The target was the antibiotic biosynthesis monooxygenase from Shewanella.

Target sequence: MIAVIFEVVPTKEGKEEYLHVAAEMRQYLEGRKGLISIERFQSLTDDGKVLSLSFWDDMASITQWRNQMAHSIAEQTGIVPCLFNAYRIRVAEVVQDYSETVHEAAE

Starting minibinder: GKTEKERLRVVIERLGDSDRYRVIVRIYEFDEDDPDDARTILTLTFTAPDKKRAELIASAALQLFRGLLQ

Co-folded model of the target and the binder:
């Protein structure tokens, strides 16, 4: 299982649009082969920072998806502003996976 | 084997005589062997109060589509 850790600092003027379009484009991702989950988090200590955390079956699933999108052509005329002041991607292998559902006394 | 490709198209259009804009984001799926027979897999429509906001929405869609590659 591979974690993709994407930290992004959108521009002040672009943050709202970035988050809105990201939410609407989630539909595109939900059927993606090898994607286990994706979620976005707002940093509690930096109002300008958003975390996108995704989990994937394996590195091959990520590579296949990247290669497929890299050959795609976006049809847009004119100047398109940059939405990020900063970003960082880390791709990591999950070496341990543990979870627990806390139950009250069940019969 | 079969290789499916995906393409994002973003269109900005002005709404009538108003200062408002529509941004249409479409993702197409097509087979390399028959690229003219493309199928739309997602259509999103946004309204923006001015051209600058429409351009920010278009940039978001383009960067999100490409940024998932980075």
């Amino acid at each position: 299982m591979i974690a993709v850790i994407f930290e992004v600092v959108p521009t002040k003027e672009g943050k709202e649009e970035y988050l809105h379009v990201a939410a609407e484009m989630r539909q595109y991702l939900e059927g993606r082969k090898g994607l286990i989950s994706i979620e976005r988090f707002q940093s509690l200590t930096d109002d300008g920072k958003v975390l996108s955390l995704s989990f994937w079956d394996d590195m091959a699933s990520i590579t296949q998806w990247r290669n497929q999108m890299a050959h795609s052509i976006a049809e847009q005329t004119g100047i398109v502003p940059c939405l990020f002041n900063a970003y960082r991607i880390r791709v990591a292998e999950v070496v341990q996976d543990y979870s627990e559902t806390v139950h009250e006394a069940a019969e | 084997g079969k290789t499916e490709k995906e393409r994002l198209r973003v269109v900005i259009e002005r709404l009538g005589d108003s200062d408002r804009y529509r941004v249409i984001v479409r993702i197409y799926e097509f087979d390399e062997d028959d690229p003219d027979d493309a199928r739309t897999i997602l259509t999103l429509t946004f309204t923006a109060p001015d051209k600058k906001r429409a351009e920010l929405i278009a940039s978001a869609a383009l960067q999100l589509f490409r940024g998932l590659l980075q």

All structures and binding outcomes here were computed, and none was tested by experiment.

In the Leu56Glu/Leu62Val design, predicted recognition of the target was far poorer than in the starting binder, the initial reference. On the binder's helix, Leu56 had rested against target Glu13, Gly14 and Glu17, and Leu62 against target Ala74 and Val80. The variant could not be placed reliably. A new carboxylate beside two glutamates may have been repelled, though the shorter valine could also have contributed.

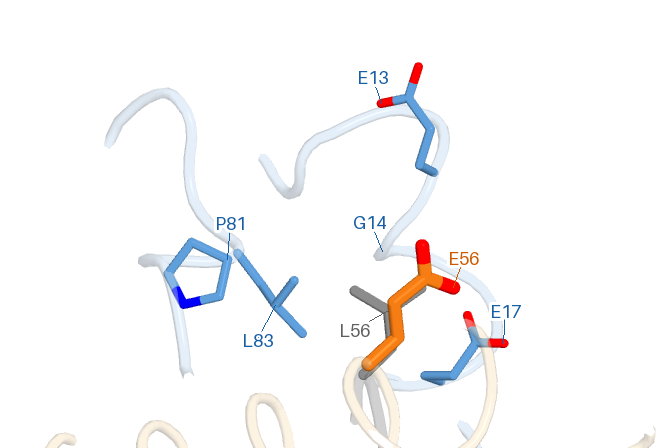
Leu56Glu, with the old side chain gray, the new one orange, and target Glu13, Gly14, Glu17, Pro81 and Leu83 blue. Each close-up shows one of several predicted models, with close polar atoms joined by dashes; the discussion ignores those that don't recur across predictions.

The Arg53Tyr/Ser59Met swaps sharply reduced predicted affinity. In the reference helix, Arg53 formed a salt bridge with target Glu17 and hydrogen-bonded to the backbone of target Glu13, while Ser59 bonded to the backbone of target Pro81. No dependable complex emerged. Tyrosine lacks the charge and methionine the hydroxyl, so either loss could have mattered.

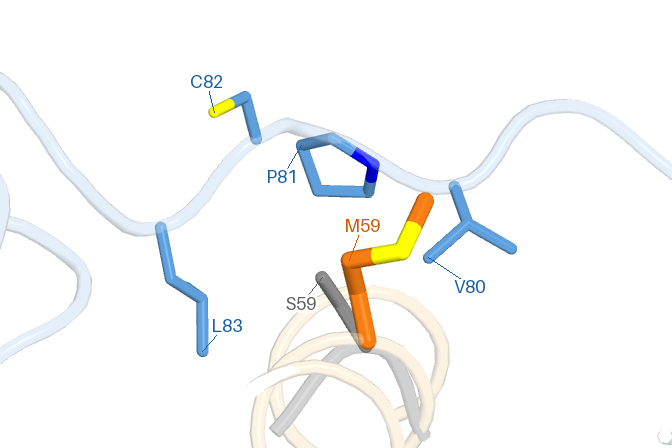
Ser59Met, overlaid on the earlier design's pose, beside target Val80, Pro81, Cys82 and Leu83.

The Phe46Ala/Ala60Leu design was predicted to bind far worse. Phe46, on the binder's third strand, had covered target His20, Val21 and Glu24, and Ala60, on its helix, had met the same valine. The new binding mode was uncertain. Removing the ring probably left a gap, while leucine may have crowded a tight spot.

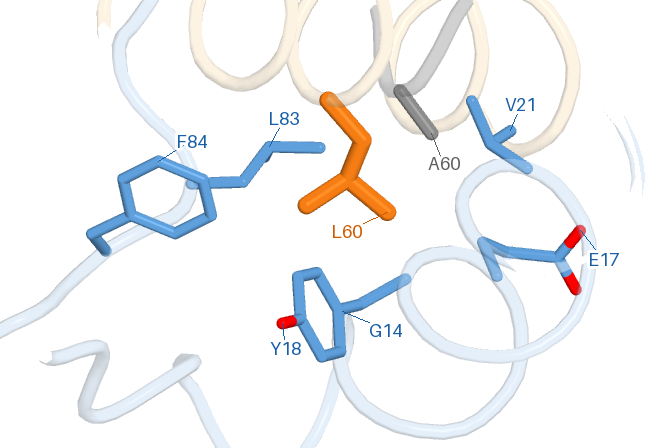
Ala60Leu among target Gly14, Glu17, Tyr18, Val21, Leu83 and Phe84.

In silico, the binder swap Tyr28Glu raised affinity, and this design became the reference. Neither residue at this second-strand position made lasting contact with the target. Elsewhere, binder Leu69 lost its packing and backbone hydrogen bond with target Arg66. The contacts did not explain the gain.

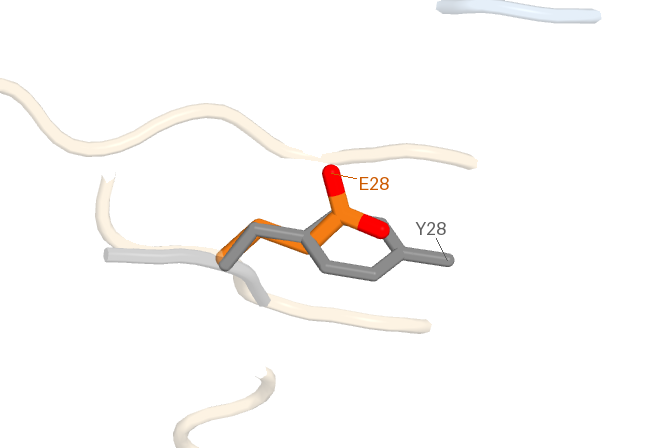
Tyr28Glu on the binder, with no target residue near enough to draw.

Set against the new reference, Leu68Met was predicted to bind about the same. Leu68, near the end of the binder's helix, had no consistent partner in that reference, whereas methionine reached target Tyr28, Leu29 and Trp65. The added hydrophobic contact brought no evident benefit, and leucine stayed.

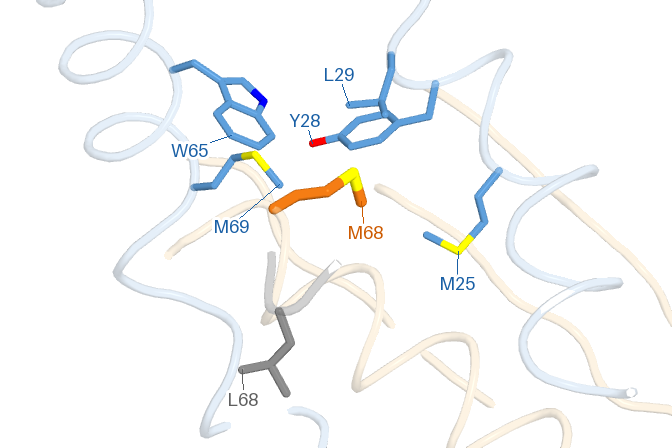
Leu68Met near target Tyr28, Leu29 and Trp65, with the old binder overlaid on the new pose.

In the Val10Lys design, modelled recognition was poorer than in the reference. Val10, on the binder's first strand, had shared a backbone hydrogen bond with target Gln76. Lysine only grazed target Thr77, and binder Phe65 came away from target Tyr28. Beta-branched valine favors an extended backbone, so it may have supported the strand pairing better.

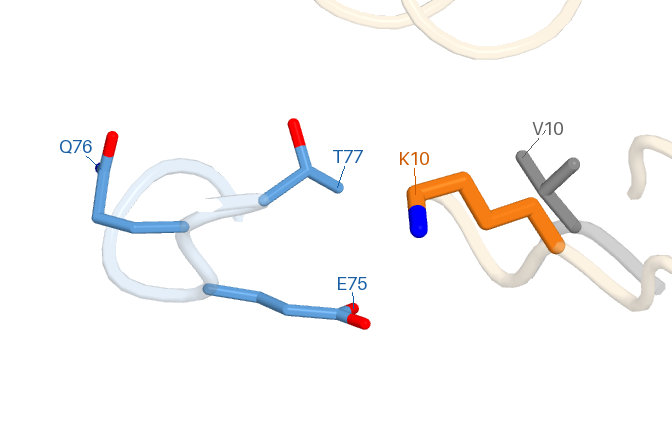
Val10Lys alongside target Glu75, Gln76 and Thr77.

The Gln70Phe swap was neutral for predicted affinity and was not kept. The binder's terminal glutamine had brushed target Arg66, while phenylalanine lay against target Val4 and Ile89. The salt bridge from binder Arg9 to target Glu75 disappeared, possibly offsetting the new packing.

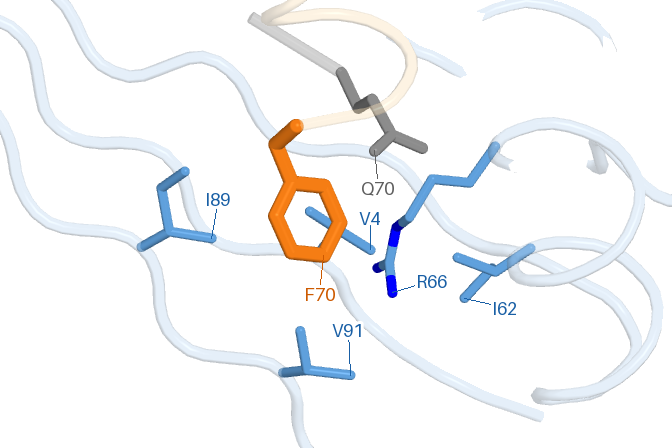
Gln70Phe near target Val4, Arg66 and Ile89, with the old binder overlaid on the new pose.

The Leu8Arg/Ala60Met design was expected to bind far worse. Leu8, on the binder's first strand, had sat lightly against target Ser72, Ile73 and Ala74, and binder Ala60 against target Val21. No trustworthy placement was found. A charge at the strand junction or extra bulk on the helix could have been responsible, and this design did not separate them.

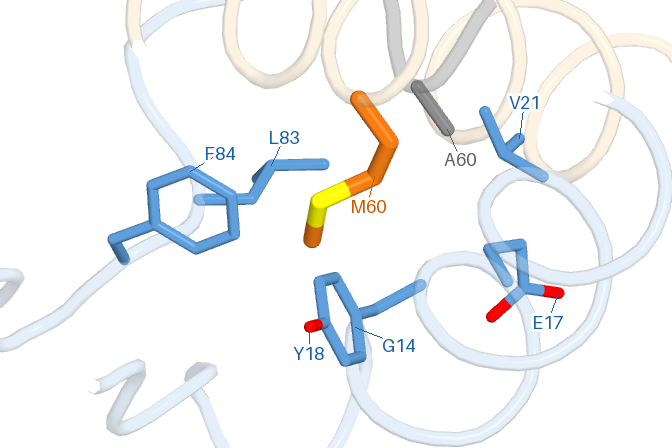
Ala60Met with target Glu17, Tyr18, Val21, Leu83 and Phe84.

In silico, Lys5Arg left affinity essentially unchanged. Lys5, on the binder's first strand, had only skimmed target Gln68. Arginine leaned on that residue and hydrogen-bonded to the backbone of target Asn67, Gln68 and Met69, while binder Glu55 gained contact with target Pro81. The new bonds may only have repaid the cost of displacing water, and lysine stayed.

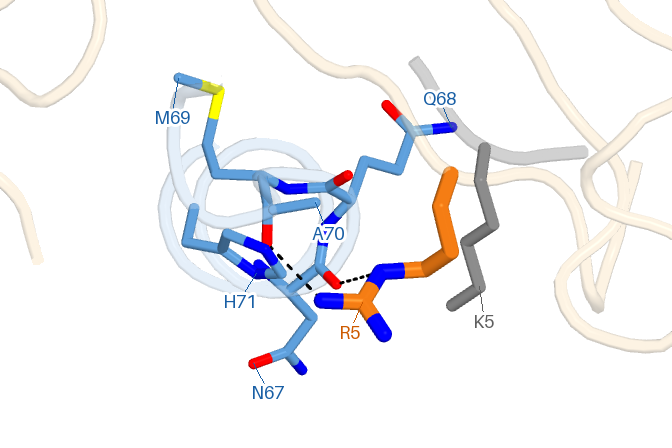
Lys5Arg beside target Asn67, Gln68, Met69, Ala70 and His71.

Compared with the reference, Leu56Gln was predicted to bind more weakly. The binder's leucine had lain across target Glu13, Gly14 and Glu17. Glutamine hydrogen-bonded to the backbone of target Glu13 and touched target Glu17 and Leu83, and binder Arg53 added packing against that same Glu17. Together with the earlier glutamate design, this suggested that position 56 preferred a nonpolar side chain despite its acidic neighbors.

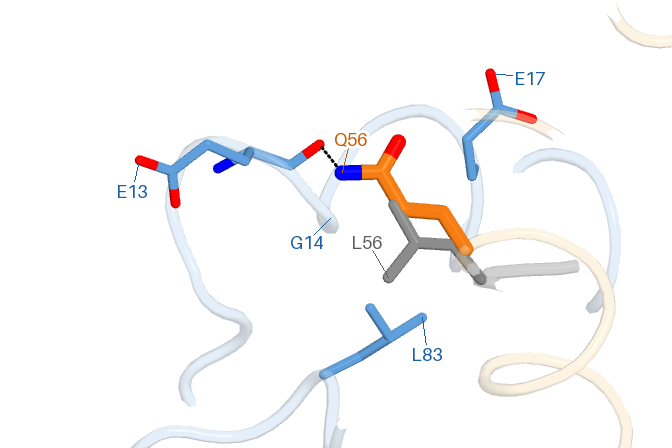
Leu56Gln next to target Glu13, Gly14, Glu17 and Leu83.

In the Ala60Ile/Phe65Val design, computed recognition was poorer than in the reference. On the binder's helix, isoleucine extended alanine's contact with target Val21 to Glu17, Tyr18 and Leu83, while valine kept phenylalanine's contact with target Met69 but lost target Tyr28. Binder Arg66 gained target Ile73, but binder Arg9, Leu42 and Leu56 lost interactions with target Glu75, Gln27 and Glu13, respectively. Such scattered changes suggested a shifted fit, attributable to either swap.

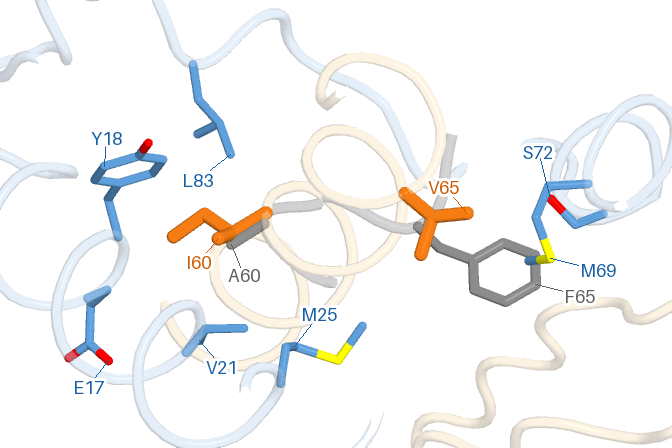
Ala60Ile/Phe65Val with target Tyr18, Val21, Met25, Met69 and Leu83.

The Leu69Lys swap reduced predicted affinity. Leu69, at the end of the binder's helix, had no persistent target contact in the reference. Lysine touched target Met69 and made a backbone hydrogen bond to target Arg66. These contacts did not account for the loss, although a positive charge near that arginine may have been unfavorable.

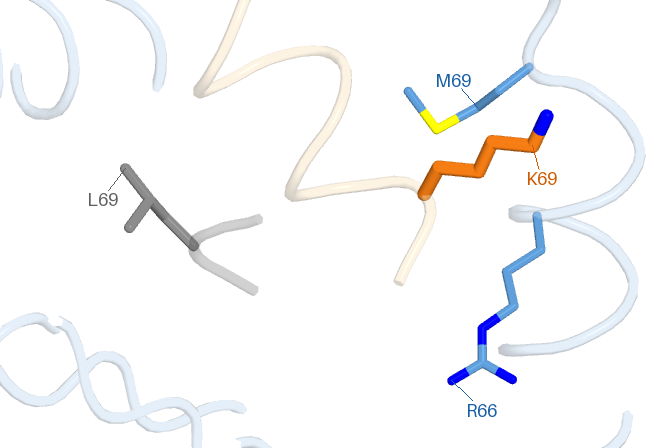
Leu69Lys near target Arg66 and Met69, with the old binder overlaid on the new pose.

The Glu6Thr design was predicted to bind about as well as the reference. On the binder's first strand, threonine still touched target Tyr28 but gave up glutamate's hydrogen bond to it and the salt bridge with target Arg32. Its backbone paired with target Gln68 and Ala70. Binder Gln70 gained a backbone hydrogen bond to target Ser52, while binder Leu42 left target Gln27 and Tyr28. The changes apparently balanced, and glutamate stayed.

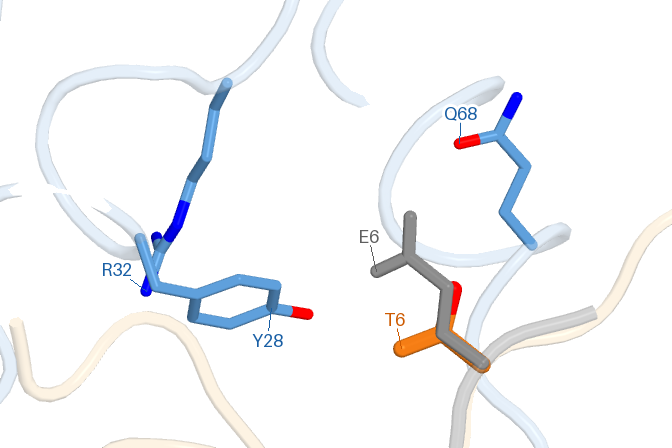
Glu6Thr beside target Tyr28, Arg32 and Gln68.

In silico, Arg53Pro/Ala60Ile lowered affinity greatly. Binder Arg53 had paired with target Glu17, and binder Ala60 had touched target Val21, but the variant gave no credible complex. Proline removes the charge and can disrupt a helix. Since Ile60 had allowed a bound model earlier, proline was the likelier cause of the collapse, though it was never tested alone.

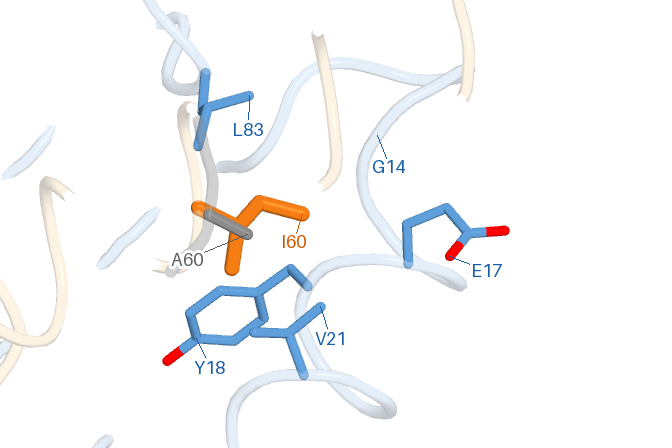
Ala60Ile among target Gly14, Glu17, Tyr18, Val21 and Leu83.

Against the reference, Phe46His was modelled as the weaker binder. On the binder's third strand, histidine exchanged phenylalanine's packing over target His20, Val21 and Glu24 for a hydrogen bond to that glutamate. Binder Ile57 also lost touch with target Val21. The polar bond seemed a poor replacement for hydrophobic coverage of this target helix.

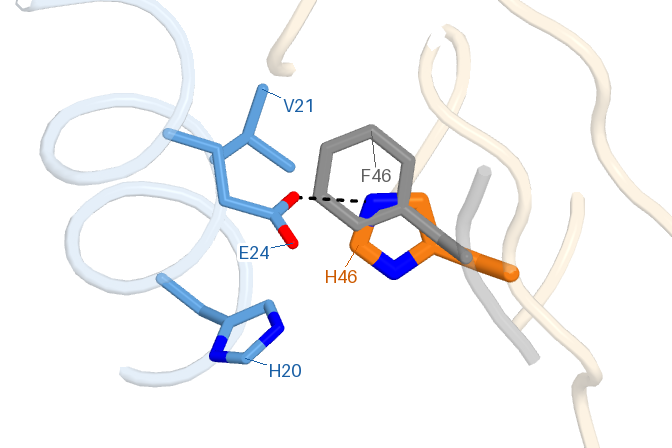
Phe46His facing target His20, Val21 and Glu24.

In the Arg66Asp design, predicted recognition improved, making it the reference. Arg66, on the binder's helix, had only marginal contact with target Met69, and aspartate had no stable partner in this model. However, binder Arg7, Arg9 and Val10 gained packing against target Ala70, Ile73 and Ala74, respectively. Removing a long, positive side chain may have let the first strand settle closer.

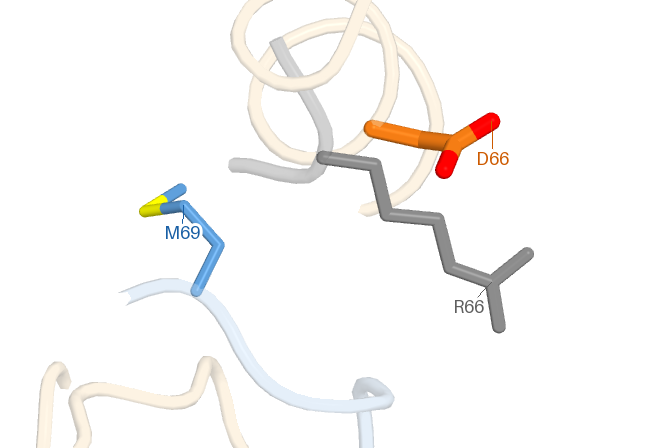
Arg66Asp shown with target Met69.

The Val11Thr/Glu55Lys swaps enhanced predicted affinity, and both entered the reference. On the binder's first strand, threonine retained valine's packing against target Glu75 and added a hydrogen bond to it. On the helix, Glu55 had scarcely reached target Thr77 and Val80, whereas lysine bonded to the backbone of target Ile79. Binder Leu56 lost contact with target Gly14. Each swap supplied a donor to a nearby acceptor, so either or both could have helped.

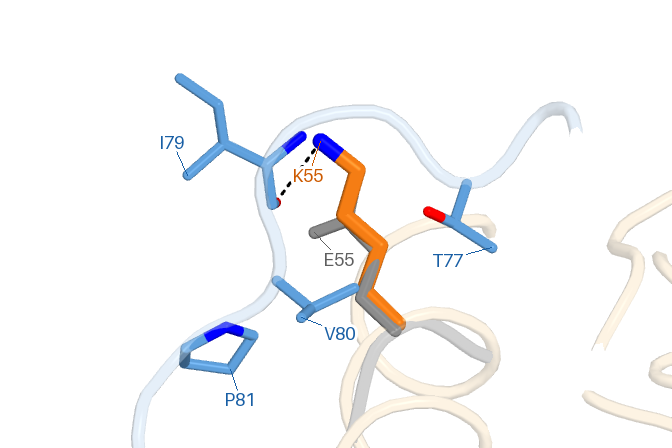
Glu55Lys beside target Thr77, Ile79, Val80 and Pro81.

The Gly67Phe design was expected to bind about as well and was not kept. Glycine on the binder's helix had no regular contact, while phenylalanine reached target Phe6, Val8, Tyr18, Phe84 and Tyr87. Meanwhile, binder Arg7 and Phe65 lost target Ala70 and Met25, respectively, and binder Asp66 lost the hydrogen bond it had by then formed with target Ser72. Filling the hydrophobic pocket may have cost fit elsewhere.

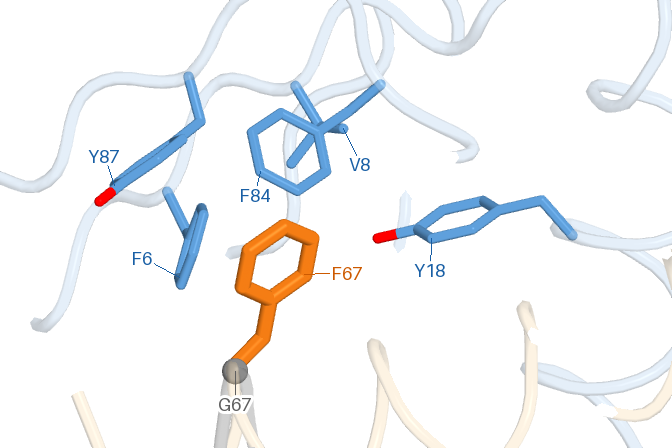
Gly67Phe among target Phe6, Val8, Tyr18, Phe84 and Tyr87.

In silico, Gln63His did not appreciably alter affinity. Glutamine on the binder's helix had contacted target Cys82, Leu83 and Phe84 and hydrogen-bonded to the Leu83 backbone. Histidine kept only the contact with target Phe84. The contacts left it unclear why this cost so little, and the reference stood.

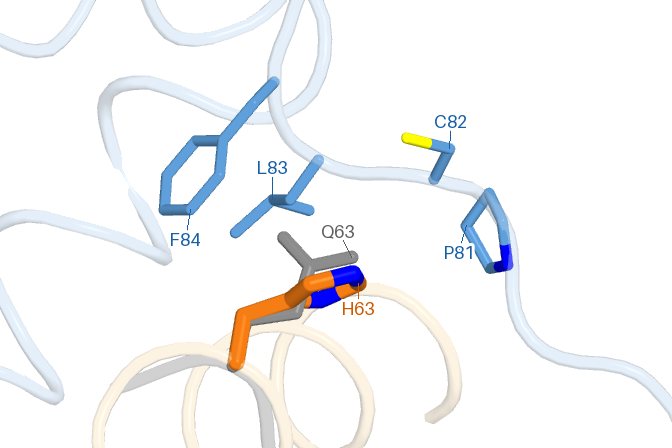
Gln63His beside target Pro81, Cys82, Leu83 and Phe84.

The best design carried Val11Thr/Tyr28Glu/Glu55Lys/Arg66Asp. It was predicted to bind far better than the starting binder, with a confidently modelled interface.

Final sequence: GKTEKERLRVTIERLGDSDRYRVIVRIEEFDEDDPDDARTILTLTFTAPDKKRAKLIASAALQLFDGLLQ

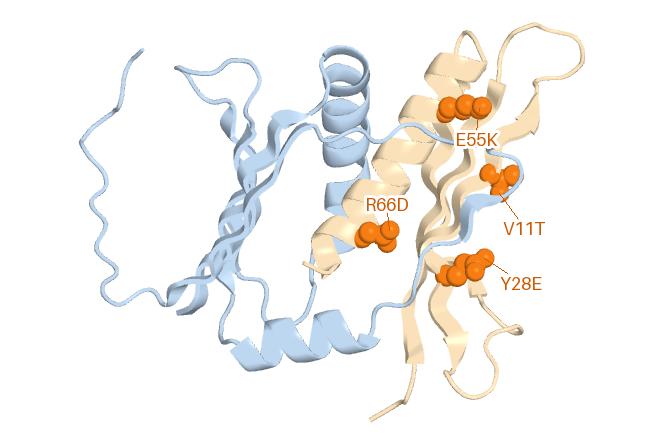
The whole final complex, with the target pale blue, the binder pale orange and the side chains that differ from the start as orange spheres.

Overall, the predictions favored a hydrophobic binder face against the target's helices, flanked by a paired strand. Binder Leu44, Phe46, Ile57, Ala60, Leu64 and Phe65 covered the patch around target Val21, Met25 and Tyr28. Single swaps supported a nonpolar ring at binder position 46 and leucine at 56 and 69. The first strand paired its backbone with the target between Gln68 and Glu75, with valine preferred to lysine at binder position 10.

At the edges, the favored binder had Arg53 opposite target Glu17, a small hydroxyl side chain at 59, and the jointly introduced donors Thr11 and Lys55. Acidic residues at binder positions 28 and 66 helped, apparently indirectly, while positions 5, 6, 63, 67, 68 and 70 tolerated the swaps tried without gain. Every design that enlarged binder Ala60 or replaced Arg53 fared worse, though always alongside another swap. The predictions argued for leaving those two alone, and against trading the hydrophobic packing of binder Phe46 or Leu56 for a hydrogen bond.